A methionine lay near the middle of this site, where the target's helices offered a nonpolar surface bordered by loops and charged side chains. The target was an IDEAL domain-containing protein from Exiguobacterium, possibly a single domain of it, and the binder was a 67-residue, two-helix minibinder.

Target sequence: MTERKQRFLRRILTYYTLKRRESKWIIDYWLRNDSKLEQVHFVQNAMFAPKAMIITTYGFDADPFLFKKGEVKTTDPEKAYHDIRLTDEPLYIELNFQGMMMDDEYLSLLEENPFRPEVAVEPKLADAAMNFIAATVNRQEEERLVRLIDEALDARDKHRFQSLSDELRIIRSQL

Starting binder: SKEKFEKQIQALRNIFFDKARDAYYEAERKGDFNEETYEELRELKKDLAEGLEKLIEMLEEEEEEEQ

Predicted starting complex, target first:
């Protein structure tokens, strides 16, 4: 786990530029201190956590840097660096970089944020989002089933062909 | 308000990122992580990112109309 965090952070430093140069000191420190990095949790909406940090790269429109400990916040990475070195507590980090939703390594590290409140989107927007997601998932499953059916035909596997065809029929009937 | 608008954007991003993360973990749990499943996951993520951008545009248009 810590090796995956290290690999990811090295790649971020290689291909992205941090909006605050001093934030590199923090990342370099984690790369040298496995026990500290083990306590770093990658999440969305980190500011809801009791100890949290935002680090942003160029190309992403968000706060360049923010560190929170309890009710106290700072935009000074040097103050955050000193706290991290002196304490041994879970830290929740929101790392913002271009293309993050496409980044498999990041997604593999991303955890559910246990401190995130449930925020209701307006009903019209929620419906649009849910309908789009459902349609996208069903389309992908349909494409997968069509591919598997072709493979079953090539293999002359009649049982598999009929089972997959039944599943395809179900998916298509749901829309 | 600006604060309500920004919270709606954040909530929308959460929905889409949660789905992308869950899709990755589901693929990993199945143990079928090969080139074909990687390509399927990549296409799903691309479609989700595009859908998120369109919905954000929709929300931005609504905010402008309220001005």
């Amino acid at each position: 786990m810590t090796e995956r965090k290290q690999r990811f952070l090295r790649r971020i430093l290689t291909y992205y530029t941090l909006k605050r140069r001093e934030s590199k000191w923090i990342i370099d420190y984690w790369l040298r201190n496995d026990s500290k990095l083990e306590q770093v949790h990658f999440v969305q909406n980190a500011m809801f956590a009791p100890k949290a940090m935002i680090i942003t790269t160029y190309g992403f429109d968000a706060d360049p840097f923010l560190f929170k400990k309890g009710e106290v916040k700072t935009t000074d990475p040097e103050k955050a660096y000193h706290d991290i070195r002196l304490t041994d507590e879970p830290l929740y980090i929101e790392l913002n970089f271009q293309g993050m939703m496409m980044d498999d390594e990041y997604l593999s590290l991303l955890e559910e944020n246990p401190f995130r409140p449930e925020v209701a989107v307006e009903p019209k927007l929620a419906d649009a989002a849910m309908n789009f997601i459902a349609a996208t998932v069903n389309r992908q499953e349909e494409e997968r089933l069509v591919r598997l059916i072709d493979e079953a035909l090539d293999a002359r596997d009649k049982h598999r062909f009929q089972s997959l065809s039944d599943e395809l029929r179900i998916i298509r009937s749901q829309l | 308000s600006k604060e309500k608008f920004e919270k709606q954007i954040q909530a929308l991003r959460n929905i889409f990122f949660d789905k992308a993360r869950d899709a990755y973990y589901e693929a990993e749990r199945k143990g079928d992580f090969n080139e074909e499943t990687y390509e399927e996951l990549r296409e799903l993520k691309k479609d989700l990112a595009e859908g998120l951008e369109k919905l954000i545009e929709m929300l931005e248009e609504e905010e402008e109309e309220e001005q």

All structures and outcomes here were model predictions, untested by experiment. At the start, the binder's F16 and F17 both lay against that methionine, the target's M101. Each candidate was built on and compared with the template, the best design up to that point.

With Y25→W and E36→D, predicted binding stayed about level, and the template was unchanged. On the binder's first helix, tryptophan still rested on the target's S108 but lacked tyrosine's hydrogen bonds to the backbone of S108 and L110. On the second, the shorter aspartate kept the salt bridge to the target's R147, gave up its packing there and no longer crowded the acidic E151. Small gains and losses may have cancelled.

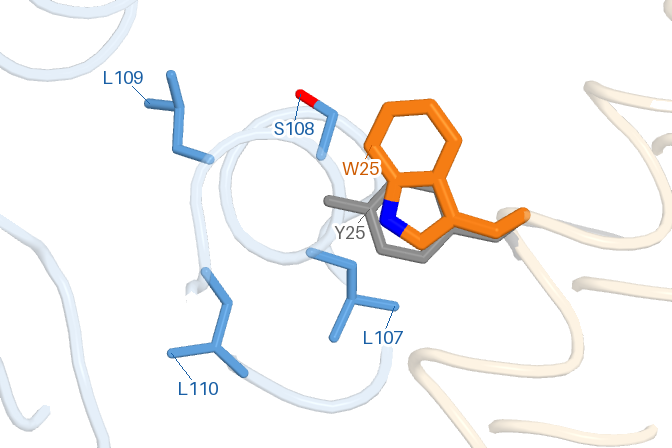
Y25→W beside the target's L107, S108, L109 and L110, with the old side chain gray, the new one orange and target residues blue. These views use one predicted model apiece and draw its polar contacts as dashes; a bond that most other predictions lack is treated as absent in the text.

With K7→R and L12→M, the binder was expected to bind less tightly, and both edits were dropped. In the first helix, lysine had only grazed the target's V119, and arginine found no lasting partner. Methionine kept leucine's contact with the target's L125 and reached A129, while the binder's E36 lost its packing against R147. These contacts did not clearly explain the decline.

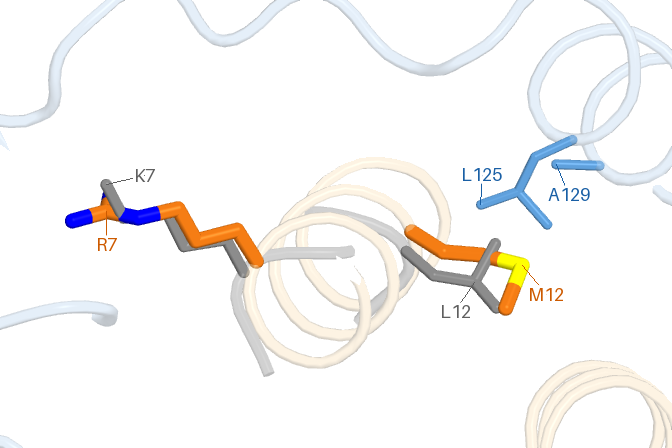
L12→M and K7→R, with the target's L125 and A129.

The predicted change for Q8→F with Y25→W was a decrease, so neither was kept. Phenylalanine traded glutamine's hydrogen bonds to the target backbone at A120 and E122 for nonpolar contact with V121, L125 and A129. Tryptophan this time bonded to the backbone of the target's S108 and L110. Despite gains elsewhere, the binder's L12 lost the target's L125, and F16 lost A129 and F132. The new ring may have displaced its neighbors, though it was never tried alone.

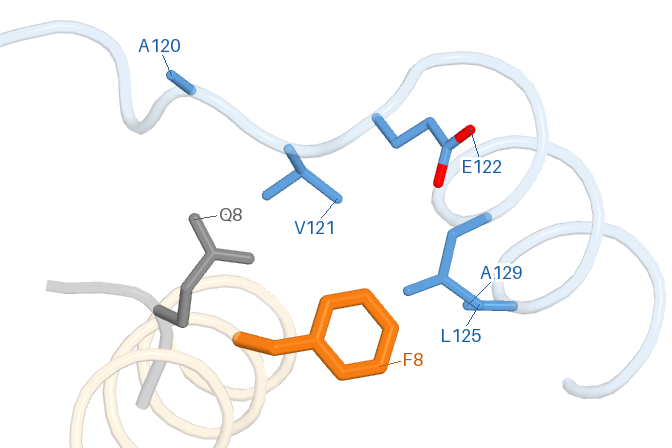
Q8→F with the target's A120, V121, E122, L125 and A129.

Predicted affinity for the F16→M and E62→S variant went down sharply, and it was discarded. The binder's F16 had sat among the target's M101, A129, F132 and I133, whereas E62, late in the second helix, had no stable contact. The variant could not be placed reliably on the target. Losing a broad, rigid ring from that nonpolar patch seemed the likelier cause.

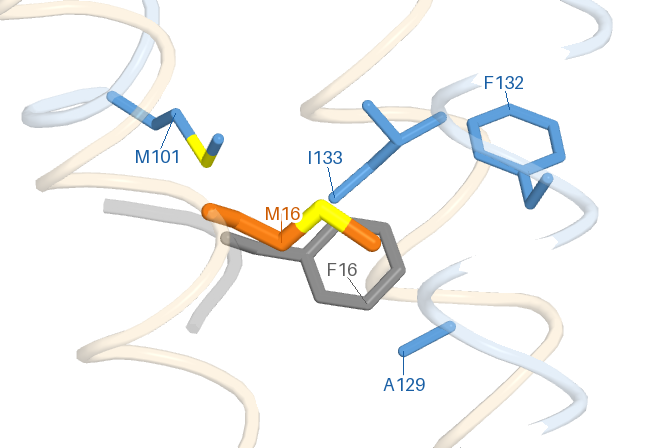
F16→M with the target's M101, A129, F132 and I133.

Relative to the template, N14→T and K19→A made the predicted interaction stronger, and both were carried forward. Threonine preserved the hydrogen bond to the target's N45 and the contact with R116, while alanine still touched I133. The binder's F17 gained the target's Y106 and L110, and Q8 settled against E122, although D47 lost T136. A small, helix-favoring alanine may have suited the nonpolar I133 better than lysine, but neither edit could be credited separately.

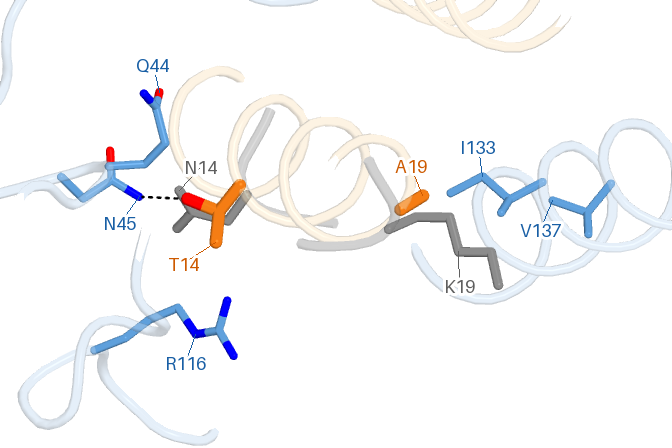
N14→T and K19→A with the target's Q44, N45, R116, I133 and V137.

Given Y25→E and K30→L, modelled binding dropped steeply, and the template stood. Glutamate lost tyrosine's packing and backbone hydrogen bond at the target's S108. Leucine removed the salt bridge to the target's E141 and only brushed R144, although it also removed a positive charge near that arginine. The binder's F16 lost the target's A129 too. Giving up both edge attachments probably outweighed any relief from repulsion.

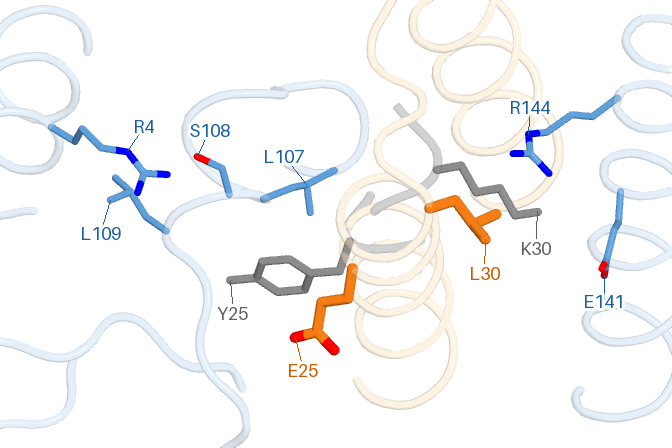
K30→L and Y25→E with the target's R4, L107, S108, L109, E141 and R144.

With I15→W and F17→W, the binder was expected to bind far less tightly, and the pair was rejected. The binder's I15 had skimmed the target's V121, A129, M130 and I133, while F17 lay against Q44, M100, M101, Y106 and L110. No dependable complex emerged, perhaps because this face of the first helix lacked room for such large rings.

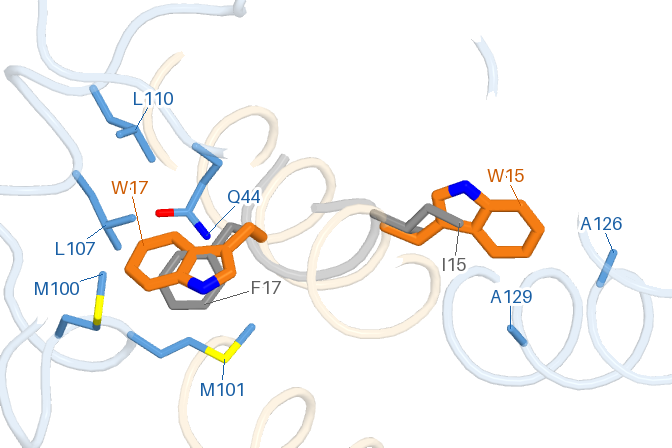
F17→W and I15→W with the target's Q44, M100, M101, L107, L110, A126 and A129.

For F16→M with D47→Y, the prediction was a large decrease, and neither edit survived. Besides removing the ring beside the target's A129, F132 and I133, this candidate replaced a second-helix aspartate that had formed a salt bridge with the target's R139 and a hydrogen bond with Q140. Neutral tyrosine could not supply that charge pairing. The binding arrangement was uncertain, and either loss could have contributed.

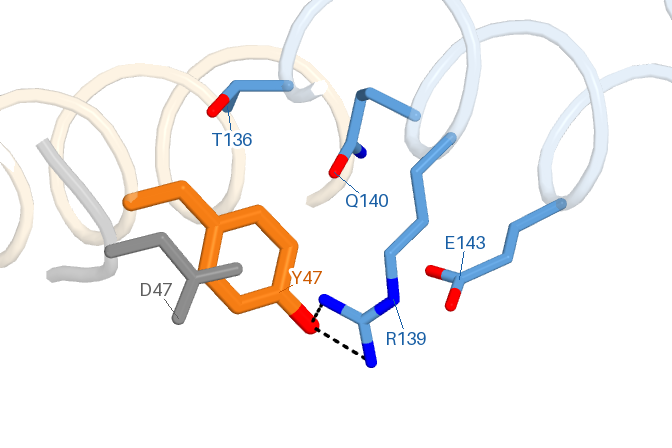
D47→Y with the target's T136, R139, Q140 and E143.

Predicted affinity for the L55→H variant went up, and it became the template. From the second helix, histidine kept leucine's contact with the target's A129 and added F132, while the binder's Q10 gained packing against N45. This edit came alone, so the gain belonged to it. A flat ring with polar nitrogens plausibly suited both the target's phenylalanine and the edge of the nonpolar patch.

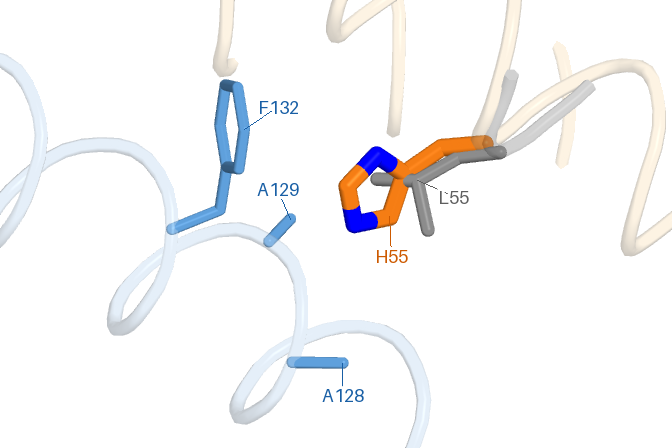
L55→H with the target's A128, A129 and F132.

K45→L and L52→Q made the predicted interaction much weaker than the template's, and were set aside. The binder's K45 had lain along the target's M102, hydrogen-bonded to its backbone and formed a salt bridge with D104. Leucine could offer only the nonpolar part of that. Glutamine put a polar group where L52 had lightly touched the target's M101. Either second-helix edit might explain why the variant had no trustworthy placement.

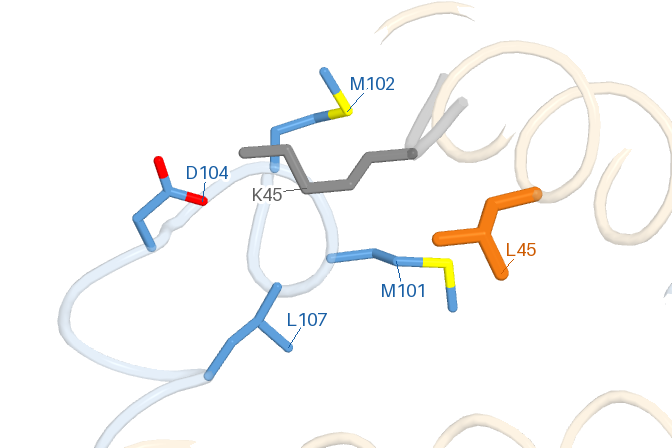
K45→L, with the variant laid onto the earlier design's pose, beside the target's M101, M102, D104 and L107.

Given F16→L and L48→M, computed binding fell heavily, leaving the template in place. Leucine kept position 16 nonpolar but offered less surface to the target's A129, F132 and I133. Methionine replaced a branched second-helix side chain that also leaned on I133. Again the complex was poorly defined. Every candidate lacking F16 had fared this way, suggesting a need for its ring, although each carried another edit.

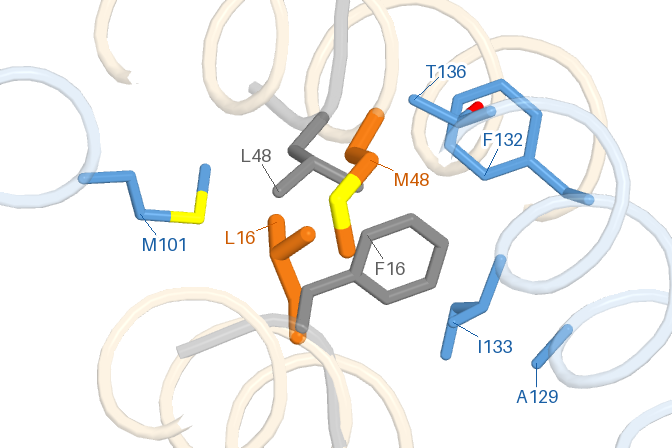
F16→L and L48→M with the target's M101, A129, F132, I133 and T136.

With R13→Y and L59→D, the binder was expected to hold much less tightly, and both were abandoned. The binder's R13 had made glancing contact with the target's Q44, F60, N96 and M100, and L59 had covered L125. The edits removed a positive charge from the first helix and put an acid where a leucine had met a leucine. Both were plausible costs, and without a reliable structure they could not be separated.

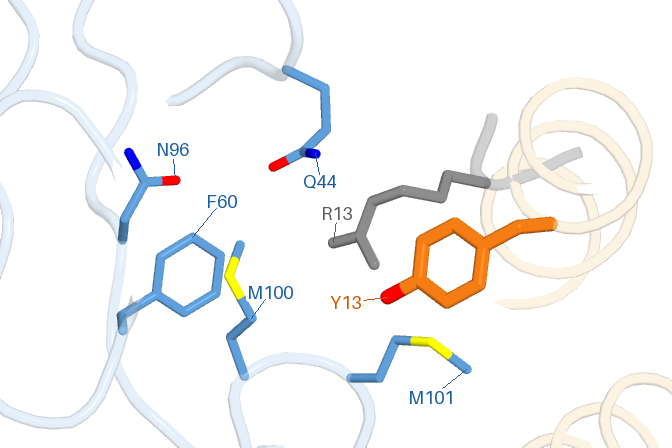
R13→Y with the target's Q44, F60, N96, M100 and M101.

The predicted change for A11→G with F17→L was an increase, and both entered the template. Glycine loosened the contact with the target's V121 and just reached V119. Leucine kept the target's Q44, M100, M101 and L110 but let go of Y106. The binder's I15 gained the target's V119, F16 regained M101, and R21 bonded to the L110 backbone, while Q8 lost L125 and Q10 lost N45. Smaller side chains may have let the first helix seat better.

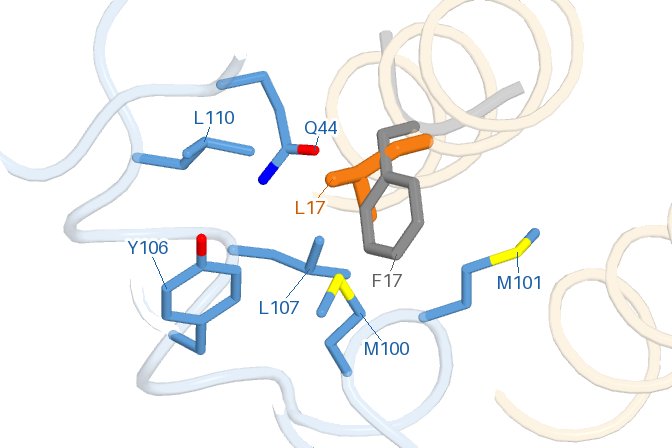
F17→L with the target's Q44, M100, M101, Y106, L107 and L110.

Predicted affinity for the R13→E variant went far down, and arginine was retained. It had rested against the target's F60, whereas glutamate held no steady contact. The binder shifted, its L17 losing the target's M100 and L110 and its A20 losing M101. This lone edit showed that the position mattered. Arginine can lie favorably against an aromatic ring, while glutamate may have been repelled by the target's neighboring D61.

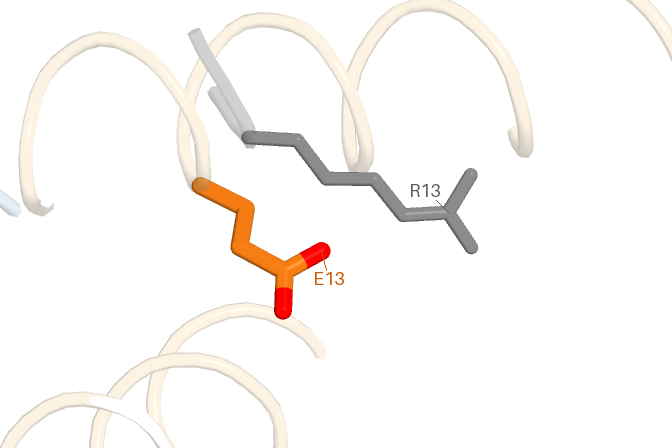
R13→E, with the old binder laid onto the new pose and no target residue close enough to be drawn.

Relative to the template, L41→V and L48→N made the modelled interaction much weaker, and were not adopted. Position 41 went from brushing the target's D104 to brushing Q140. Asparagine gave up leucine's packing against the target's I133 and T136, only grazing M101 and I133. The binder's D47 regained the target's T136, but K30 lost its salt bridge to E141 and K45 its bond to the M102 backbone. A polar amide probably suited this nonpolar surface poorly, and valine may also have unsettled the second helix.

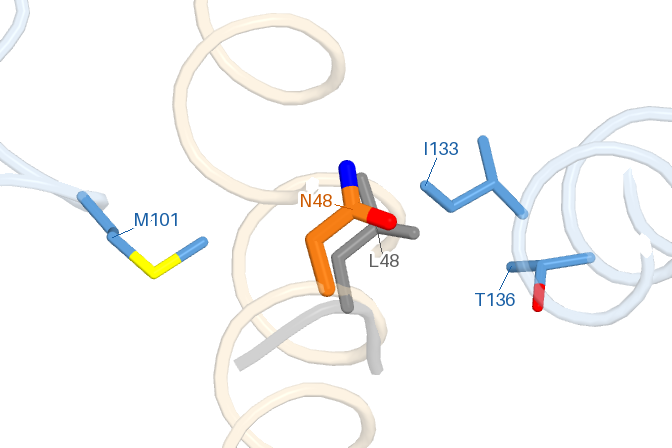
L48→N with the target's M101, I133 and T136.

The best design overall carried A11→G, N14→T, F17→L, K19→A and L55→H. It had a confidently modelled interface and was predicted to bind far better than the start.

Final binder: SKEKFEKQIQGLRTIFLDAARDAYYEAERKGDFNEETYEELRELKKDLAEGLEKHIEMLEEEEEEEQ

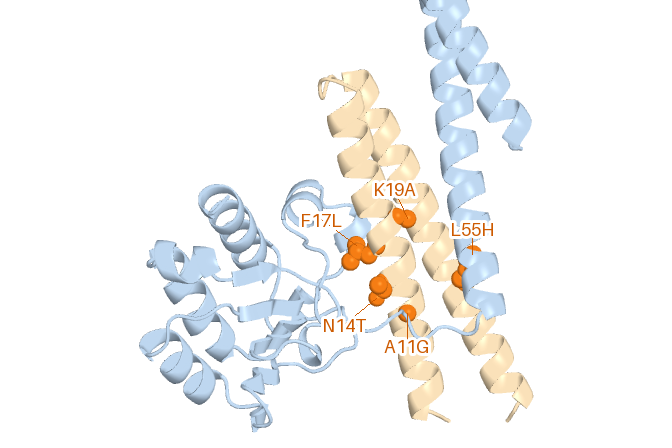
The whole final complex, with the target pale blue, the binder pale orange and the side chains that differ from the start as orange spheres.

The predictions favored a closely fitted nonpolar center over the target's M101, A129, F132 and I133. On the binder, that meant phenylalanine at 16, leucine at 17 and 48, a small residue at 19 and histidine at 55, with L12 and L59 covering the target's L125. Around this center they favored the binder's R13 against the target's F60, an aromatic residue at 25 beside S108, and hydrogen-bonding side chains at 8 and 14 toward the E122 backbone and N45. Lysines at binder positions 30 and 45 complemented the target's E141 and D104, while acids at 18 and 40 met R116 and R147.

The clearest thing to avoid was an acid at binder position 13. On the weaker evidence of paired edits, the predictions also disfavored removing the ring at 16, adding bulky rings at 8, 15 or 17, placing polar or acidic groups at 25, 48, 52 or 59, and replacing the lysines at 30 and 45 with leucine.